# Shaping a nanobody against an Actinomycetota cyclase

The surface this nanobody covered on its target, a cyclase from Actinomycetota, was made of helices, a loop and a strand with exposed backbone. Every gain, loss or lack of effect described here was estimated by computation, as were the structures, and none was measured.

Target sequence: MSTLLAIRHNVADFSVWRVSYDRAATIRATHGCTADSVFRSAEYPNDVFVTHEFPSHAQASAFVADPQLHKLMEVAGVASAPRFEIFDRA

Starting nanobody: EVQLQASGGGLVQAGGSLRLSCAASGSSIRLYEMAWYRQSPGKERELVAKSWGRVTEYADSVKGRFTISNDAAKNTVDLQMNSLKPEDTAVYYCNAESLVYRDRYGPGDSVWGQGTQVTVSS

The two are predicted to dock like this:
Amino acid sequence: MSTLLAIRHNVADFSVWRVSYDRAATIRATHGCTADSVFRSAEYPNDVFVTHEFPSHAQASAFVADPQLHKLMEVAGVASAPRFEIFDRA
Amino acid sequence: EVQLQASGGGLVQAGGSLRLSCAASGSSIRLYEMAWYRQSPGKERELVAKSWGRVTEYADSVKGRFTISNDAAKNTVDLQMNSLKPEDTAVYYCNAESLVYRDRYGPGDSVWGQGTQVTVSS
């Protein structure tokens, strides 16, 4: 069974955030992330939508709960409380 | 689930200060947008301040006088209230809104603490 984590939030500066996002590949890999994608709102380019795939719901939940993730998001310039949604593959 | 315990209310003279504290248990405040609300008699509950990490938002009526702060290590969120006015008299409530949403189109799940009374005398 695989799981999709959807993440939505604003960023202060996309280029700065993207550098930090790319550096966070290690924390994603530690939790077993197998794929990720980054999208920008067409109308509001600093409103970003991110997807991560994990083998299981438990791994996605553990990633969301990781204190290091939240610290990295703050440093990256995430400018709103993130919205997380978890979907299991049908 | 997260459970919230608010404290620090009391009676204070106008111009004084109080510090409210909200202790969370059962879950980390990292998973929530934390907030303080207040409700005066005959009025609807209103947002006073909210925070996630370093991101904060304040009601216009309290900007410059109140400061919200969170401490993920202690699992607490505090509201420092300075330059208090009689119109700040209310029951203050701590709130946690889950960052993990179960309703795609709605707000996240909310948890409320017990209220703590703040009374500001003139």
């Amino acid at each position: 069974m695989s799981t999709l984590l959807a993440i939505r939030h604003n960023v202060a500066d996309f280029s700065v955030w993207r550098v930090s996002y790319d550096r966070a590949a290690t924390i994603r890999a530690t939790h077993g992330c197998t794929a990720d994608s980054v999208f920008r709102s067409a109308e509001y380019p600093n409103d970003v939508f991110v997807t991560h795939e994990f083998p299981s719901h438990a791994q996605a939940s553990a990633f969301v709960a990781d204190p290091q993730l939240h610290k990295l998001m703050e440093v990256a310039g995430v400018a709103s409380a993130p919205r997380f949604e978890i979907f299991d593959r049908a | 689930e997260v459970q919230l315990q608010a404290s620090g209310g009391g009676l204070v003279q106008a111009g004084g200060s109080l510090r409210l504290s909200c202790a969370a248990s059962g879950s980390s405040i990292r998973l929530y947008e934390m907030a303080w609300y207040r409700q005066s008699p005959g009025k609807e509950r209103e947002l006073v301040a909210k925070s996630w990490g370093r991101v904060t938002e304040y009601a216009d009526s309290v900007k410059g006088r109140f400061t919200i702060s969170n401490d993920a290590a202690k699992n607490t969120v505090d509201l420092q209230m300075n330059s208090l006015k009689p119109e700040d008299t209310a029951v203050y409530y701590c709130n946690a809104e889950s960052l993990v949403y179960r309703d795609r189109y709605g707000p996240g799940d909310s948890v409320w603490g017990q209220g703590t009374q703040v009374t500001v005398s003139s």

Residues are numbered sequentially along each chain, not by an antibody scheme. Every swap was made in the binder, on the best design so far.

## 1. Leu31 to Ser, Trp52 to His, Arg54 to Lys

In CDR1, Leu31 touched the target's Val64. In CDR2, Trp52 lay against target Met73, Val78, Ser80, Ala81 and Pro82, and Arg54 formed a salt bridge with target Glu74. The mutant was predicted to bind much more weakly.

Ser31 hydrogen-bonded to the backbone of target Ala65, but His52 kept only Ala81 and Pro82, and Lys54 touched Glu74 without the salt bridge. Lost nonpolar contact and lost charge pairing may both have contributed.

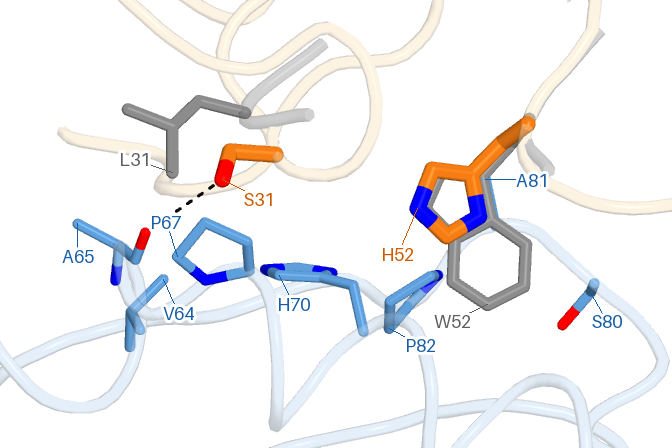
Trp52 to His and Leu31 to Ser near target Val64, Ala65, Ala81 and Pro82, with old side chains gray, new ones orange and target residues blue. Dashes in these pictures mark polar contacts in a single prediction; the text follows the consensus of the predictions, so the two can differ.

## 2. Arg102 to Asp

Arg102, in CDR3, had no lasting contact with the target. With Asp there, predicted binding was stronger, and this became the best design so far.

Asp102 hydrogen-bonded to target His57 and touched Ile86. The binder's Tyr101 and Asp103 both gained backbone hydrogen bonds with Ile86, and Tyr101 traded contact with target Arg83 for Phe87. The short acidic side chain probably helped CDR3 pair further along the strand.

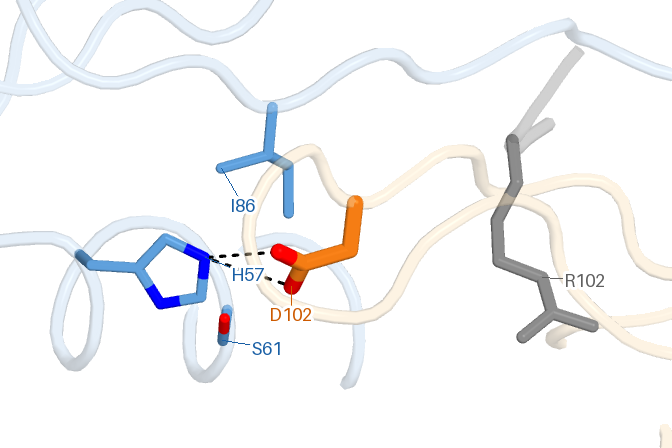
Arg102 to Asp near target His57, Ser61 and Ile86, with the old binder laid onto the new pose.

## 3. Arg30 to Trp, Leu31 to Ile, Asp103 to Arg

Arg30 rested against the target's Pro67 and His70, and Leu31 against Val64. Asp103 paired with the backbone of target Ile86 and touched Phe87. Predicted affinity was lower.

Trp30 reached target His70 and Glu74, and Ile31 kept Val64, but Arg103 made no persistent contact. The shortened strand pairing was a plausible cause, though no swap was tested alone.

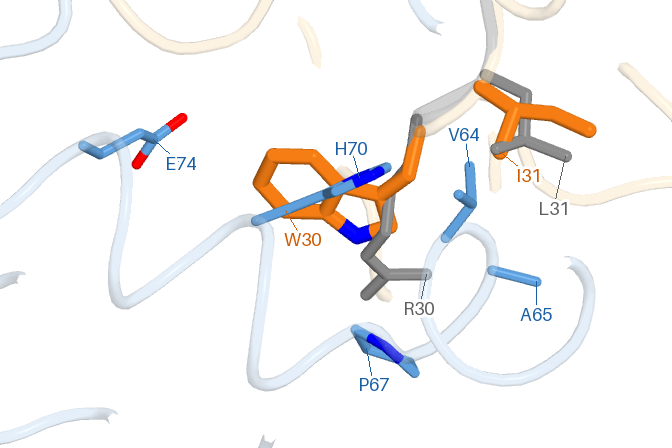
Arg30 to Trp and Leu31 to Ile near target Val64, Pro67, His70 and Glu74.

## 4. Gly108 to Pro

Gly108, in CDR3, had no regular partner on the target. Predicted binding was essentially unchanged. Pro108 also stayed clear of the target, and any stiffening of the loop brought no evident benefit, so Gly remained.

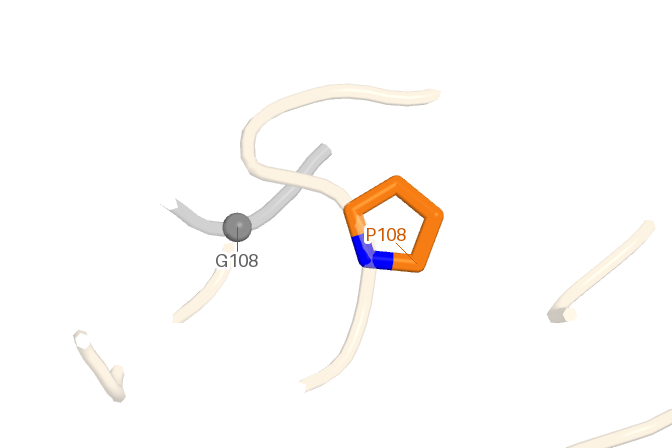
Gly108 to Pro, with no target residue close enough to draw.

## 5. Ser98 to Pro

Ser98, early in CDR3, made no consistent contact. The mutant was predicted to bind about as tightly as before. Pro98 only grazed target Arg83, and the binder's Trp52 and Arg54 added contacts with Glu74, apparently too minor to matter. Ser was retained.

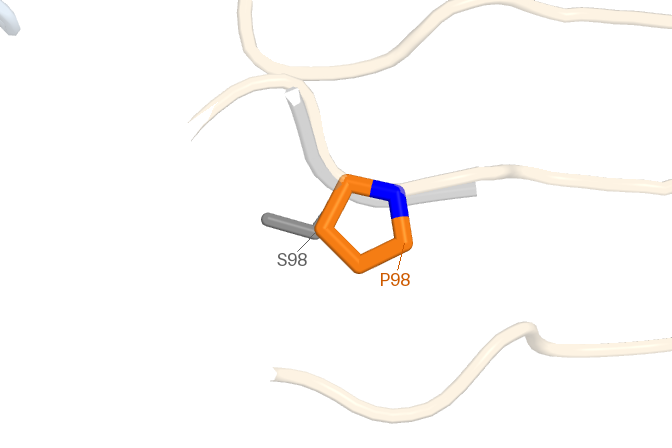
Ser98 to Pro, with no target residue near enough to show.

## 6. Trp52 to Asn

In the best design so far, Trp52 covered the target's Val78, Ala81 and Pro82. This mutant was expected to be a far weaker binder.

Asn52 touched only Ala81, which the binder's Glu33 no longer reached. A small polar amide probably could not replace a broad indole ring on this nonpolar loop.

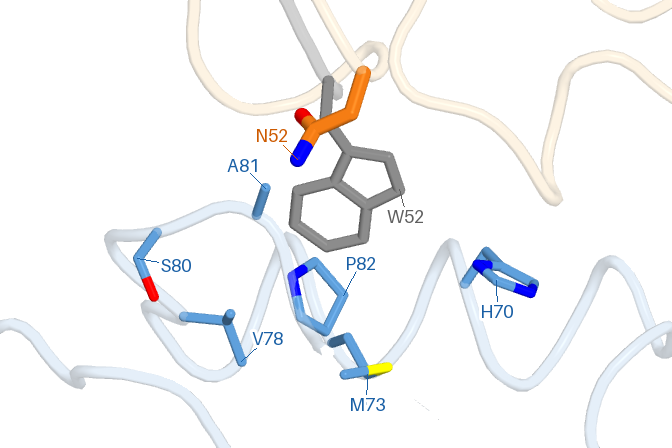
Trp52 to Asn near target Met73, Val78, Ala81 and Pro82.

## 7. Arg30 to Ser

Arg30 lay against the target's Pro67 and His70. Predicted affinity held about level. Ser30 gave up that packing and made a backbone hydrogen bond to His70, suggesting that the long side chain was dispensable. The swap was not carried forward.

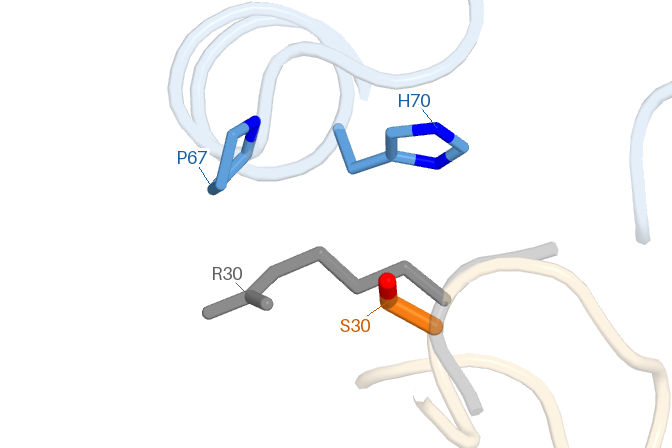
Arg30 to Ser beside target Pro67 and His70.

## 8. Tyr105 to Phe

Tyr105, in CDR3, touched the target's His57. Removing its hydroxyl left predicted binding much the same. Phe105 no longer stayed against His57, so that contact seemed to contribute little. Tyr was kept.

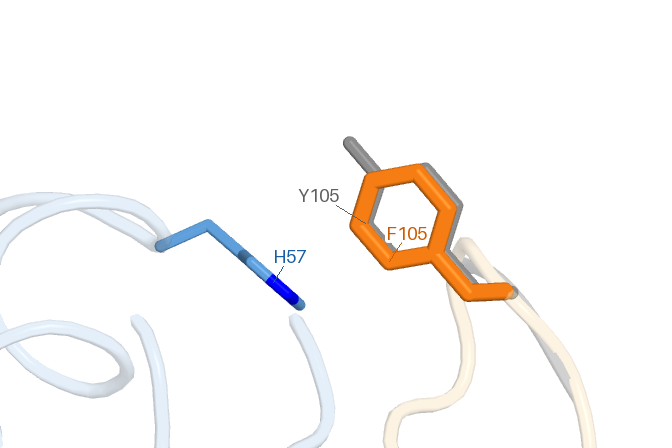
Tyr105 to Phe beside target His57.

## 9. Trp52 to Lys

Lys replaced the ring that covered target Val78, Ala81 and Pro82. Predicted affinity was much lower.

Lys52 still touched Ala81 and Pro82 and hydrogen-bonded to target His70, but lost Val78. Like His and Asn, it was smaller and more polar than Trp, which suggested that this patch needed broad nonpolar coverage.

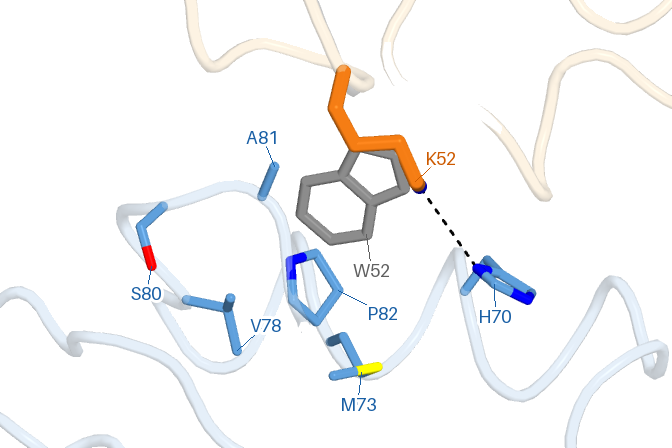
Trp52 to Lys near target His70, Val78, Ala81 and Pro82.

## 10. Gly53 to Asn, Leu99 to Phe, Tyr105 to Leu

Gly53, in CDR2, brushed the target's Glu74, and Tyr105 touched His57. Leu99, in CDR3, nestled against target Ala81, Pro82 and Phe84 and paired with the backbone of Phe84. The mutant was predicted to bind far more weakly.

Asn53 hydrogen-bonded to the backbone of target His70, Phe99 lost Ala81, and Leu105 left His57. The rigid ring at 99 may have fitted poorly, but these modest contact changes did not explain so large a drop.

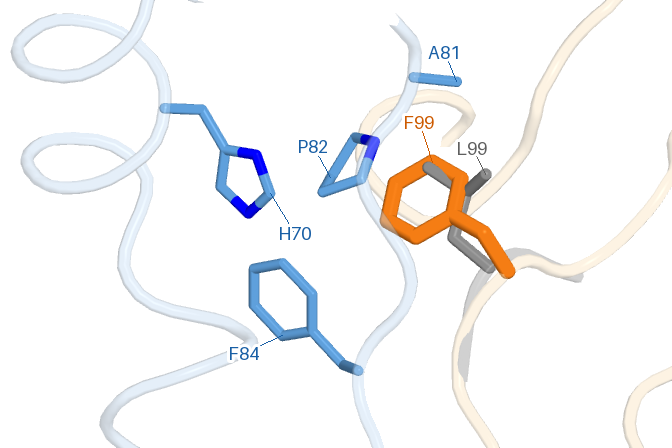
Leu99 to Phe near target Ala81, Pro82 and Phe84.

## 11. Leu99 to Ala

This swap trimmed the side chain that met target Ala81, Pro82 and Phe84. Predicted binding was weaker.

Ala99 kept the backbone hydrogen bond to Phe84 but lost the packing, and the binder's Trp52 slipped off Val78. Leu evidently supplied nonpolar contact that backbone pairing could not replace.

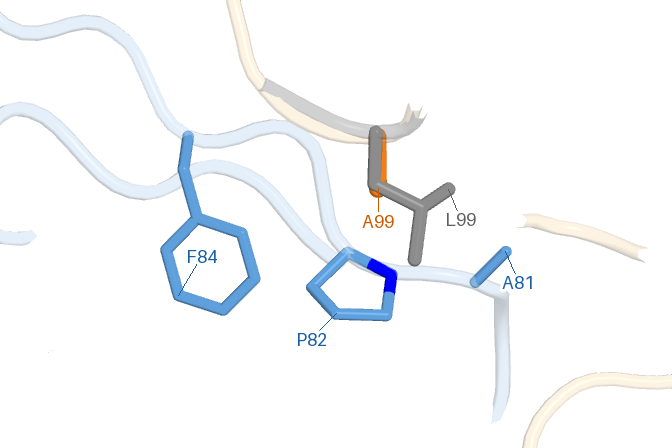
Leu99 to Ala near target Ala81, Pro82 and Phe84.

## 12. Leu99 to Ile, Val100 to Leu, Arg104 to Leu

Leu99 met the target's Ala81, Pro82 and Phe84, and Val100 also touched Phe84. Arg104 lay against target His57 and formed a salt bridge with Asp88. The result was expected to be a weaker binder.

Leu100 added contacts with target Val64 and Ile86, but Ile99 lost Ala81 and Leu104 could not form the salt bridge. The binder's Asp103 also sat near Asp88, so uncompensated negative charge may have hurt.

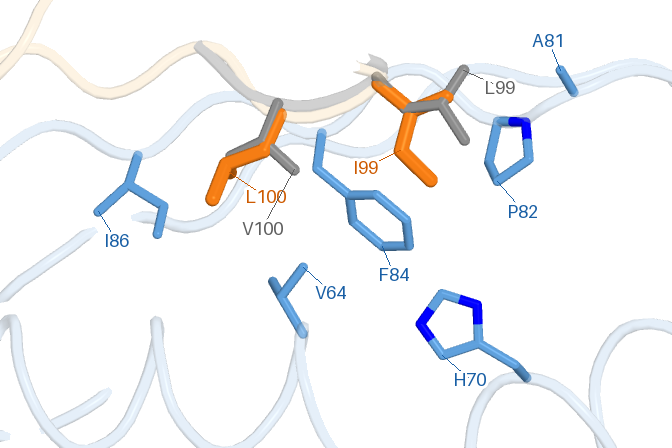
Leu99 to Ile and Val100 to Leu near target Val64, Pro82, Phe84 and Ile86.

## 13. Arg30 to Asn, Gly53 to Leu, Asp109 to Pro

Arg30 touched the target's Pro67 and His70, Gly53 just reached Glu74, and Asp109, in CDR3, had no stable contact. The mutant was predicted to bind more tightly, and all three swaps were carried forward.

Asn30 hydrogen-bonded to His70, Leu53 settled against His70 and Glu74, and Pro109 stayed off the target. The binder's Asp103 gained a hydrogen bond to the backbone of target Asp88, despite their like charges. Fuller coverage of the helix may have helped, though credit could not be divided.

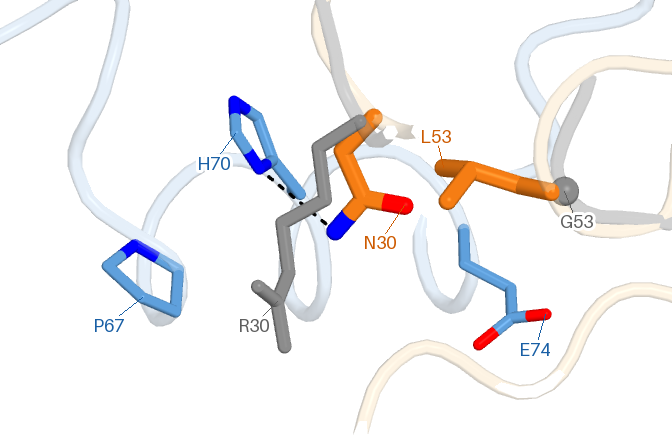
Arg30 to Asn and Gly53 to Leu near target Pro67, His70 and Glu74.

## 14. Leu31 to Tyr, Leu53 to Ile, Asp102 to Gly

Leu31 touched target Val64 and Ala65, Leu53 touched His70 and Glu74, and Asp102 hydrogen-bonded to His57. Predicted affinity was lower.

Tyr31 lost Val64, Ile53 lost His70, and Gly102 only skimmed His57 and Ile86. The binder also lost the hydrogen bonds from Asn30 to His70 and from Asp103 to Ile86. Its hold on both helices and strand appeared to loosen.

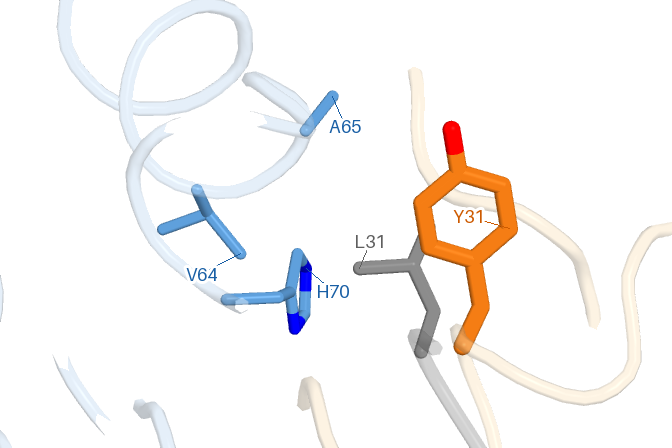
Leu31 to Tyr near target Val64, Ala65 and His70.

## 15. Pro107 to Glu

Pro107, in CDR3, made no sustained contact. This mutant was expected to be a stronger binder and became the best design so far.

Glu107 formed a salt bridge with target Arg83, while the binder's Tyr101 gained contact with Glu85 and Leu31 lost Ala65. The new charge pair was the likeliest source of the gain.

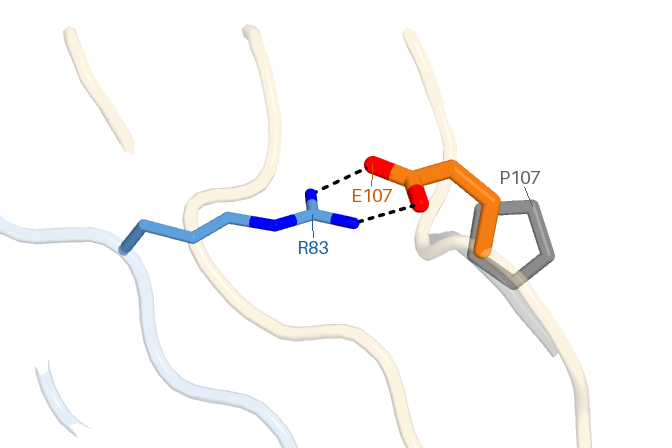
Pro107 to Glu beside target Arg83.

## 16. Arg54 to Pro, Leu99 to Thr, Tyr101 to Leu

Arg54 held target Glu74 by a salt bridge and a backbone hydrogen bond. Leu99 lay against target Pro82 and Phe84, and Tyr101 against Glu85 and Phe87. Predicted binding was much weaker.

Pro54 lost both bonds, Thr99 lost its packing, and Leu101 no longer reached Phe87. Backbone pairing at 99 and 101 survived, again suggesting that it was insufficient without suitable side chains.

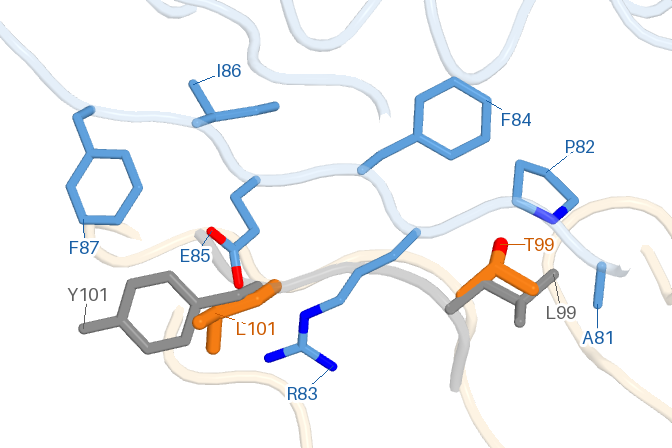
Tyr101 to Leu and Leu99 to Thr along target Pro82, Phe84, Glu85 and Phe87.

## What this target wants from a binder

The best design overall was mutant 15, carrying Asn30, Leu53, Asp102, Glu107 and Pro109. It was predicted to bind much more tightly than the starting nanobody, with a confidently modelled interface.

Final sequence: EVQLQASGGGLVQAGGSLRLSCAASGSSINLYEMAWYRQSPGKERELVAKSWLRVTEYADSVKGRFTISNDAAKNTVDLQMNSLKPEDTAVYYCNAESLVYDDRYGEGPSVWGQGTQVTVSS

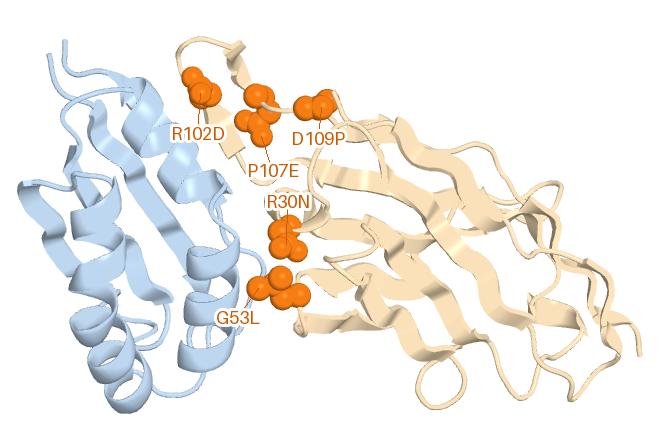
The final complex, with the target pale blue, the binder pale orange and side chains that differ from the start as orange spheres.

The predictions favored a nonpolar core, with the binder's broad Trp52 over target Met73, Val78, Ala81 and Pro82, and its Leu99 against Pro82 and Phe84. They also favored CDR3 backbone pairing with target Phe84 and Ile86, accompanied by a short acidic Asp102 at target His57 and an acidic Glu107 opposite target Arg83.

Less certain, because they were changed only in groups, were the binder's basic Arg54 and Arg104 facing target Glu74 and Asp88, its aromatic Tyr101 at Phe87, and its nonpolar Leu53 at His70. Binder positions 30, 98, 105 and 108 tolerated the single swaps tried.

The predictions argued most clearly against smaller polar residues at binder position 52 and against trimming Leu99. Every design that replaced Leu99, broke a salt bridge or shortened the strand pairing was also expected to bind more weakly.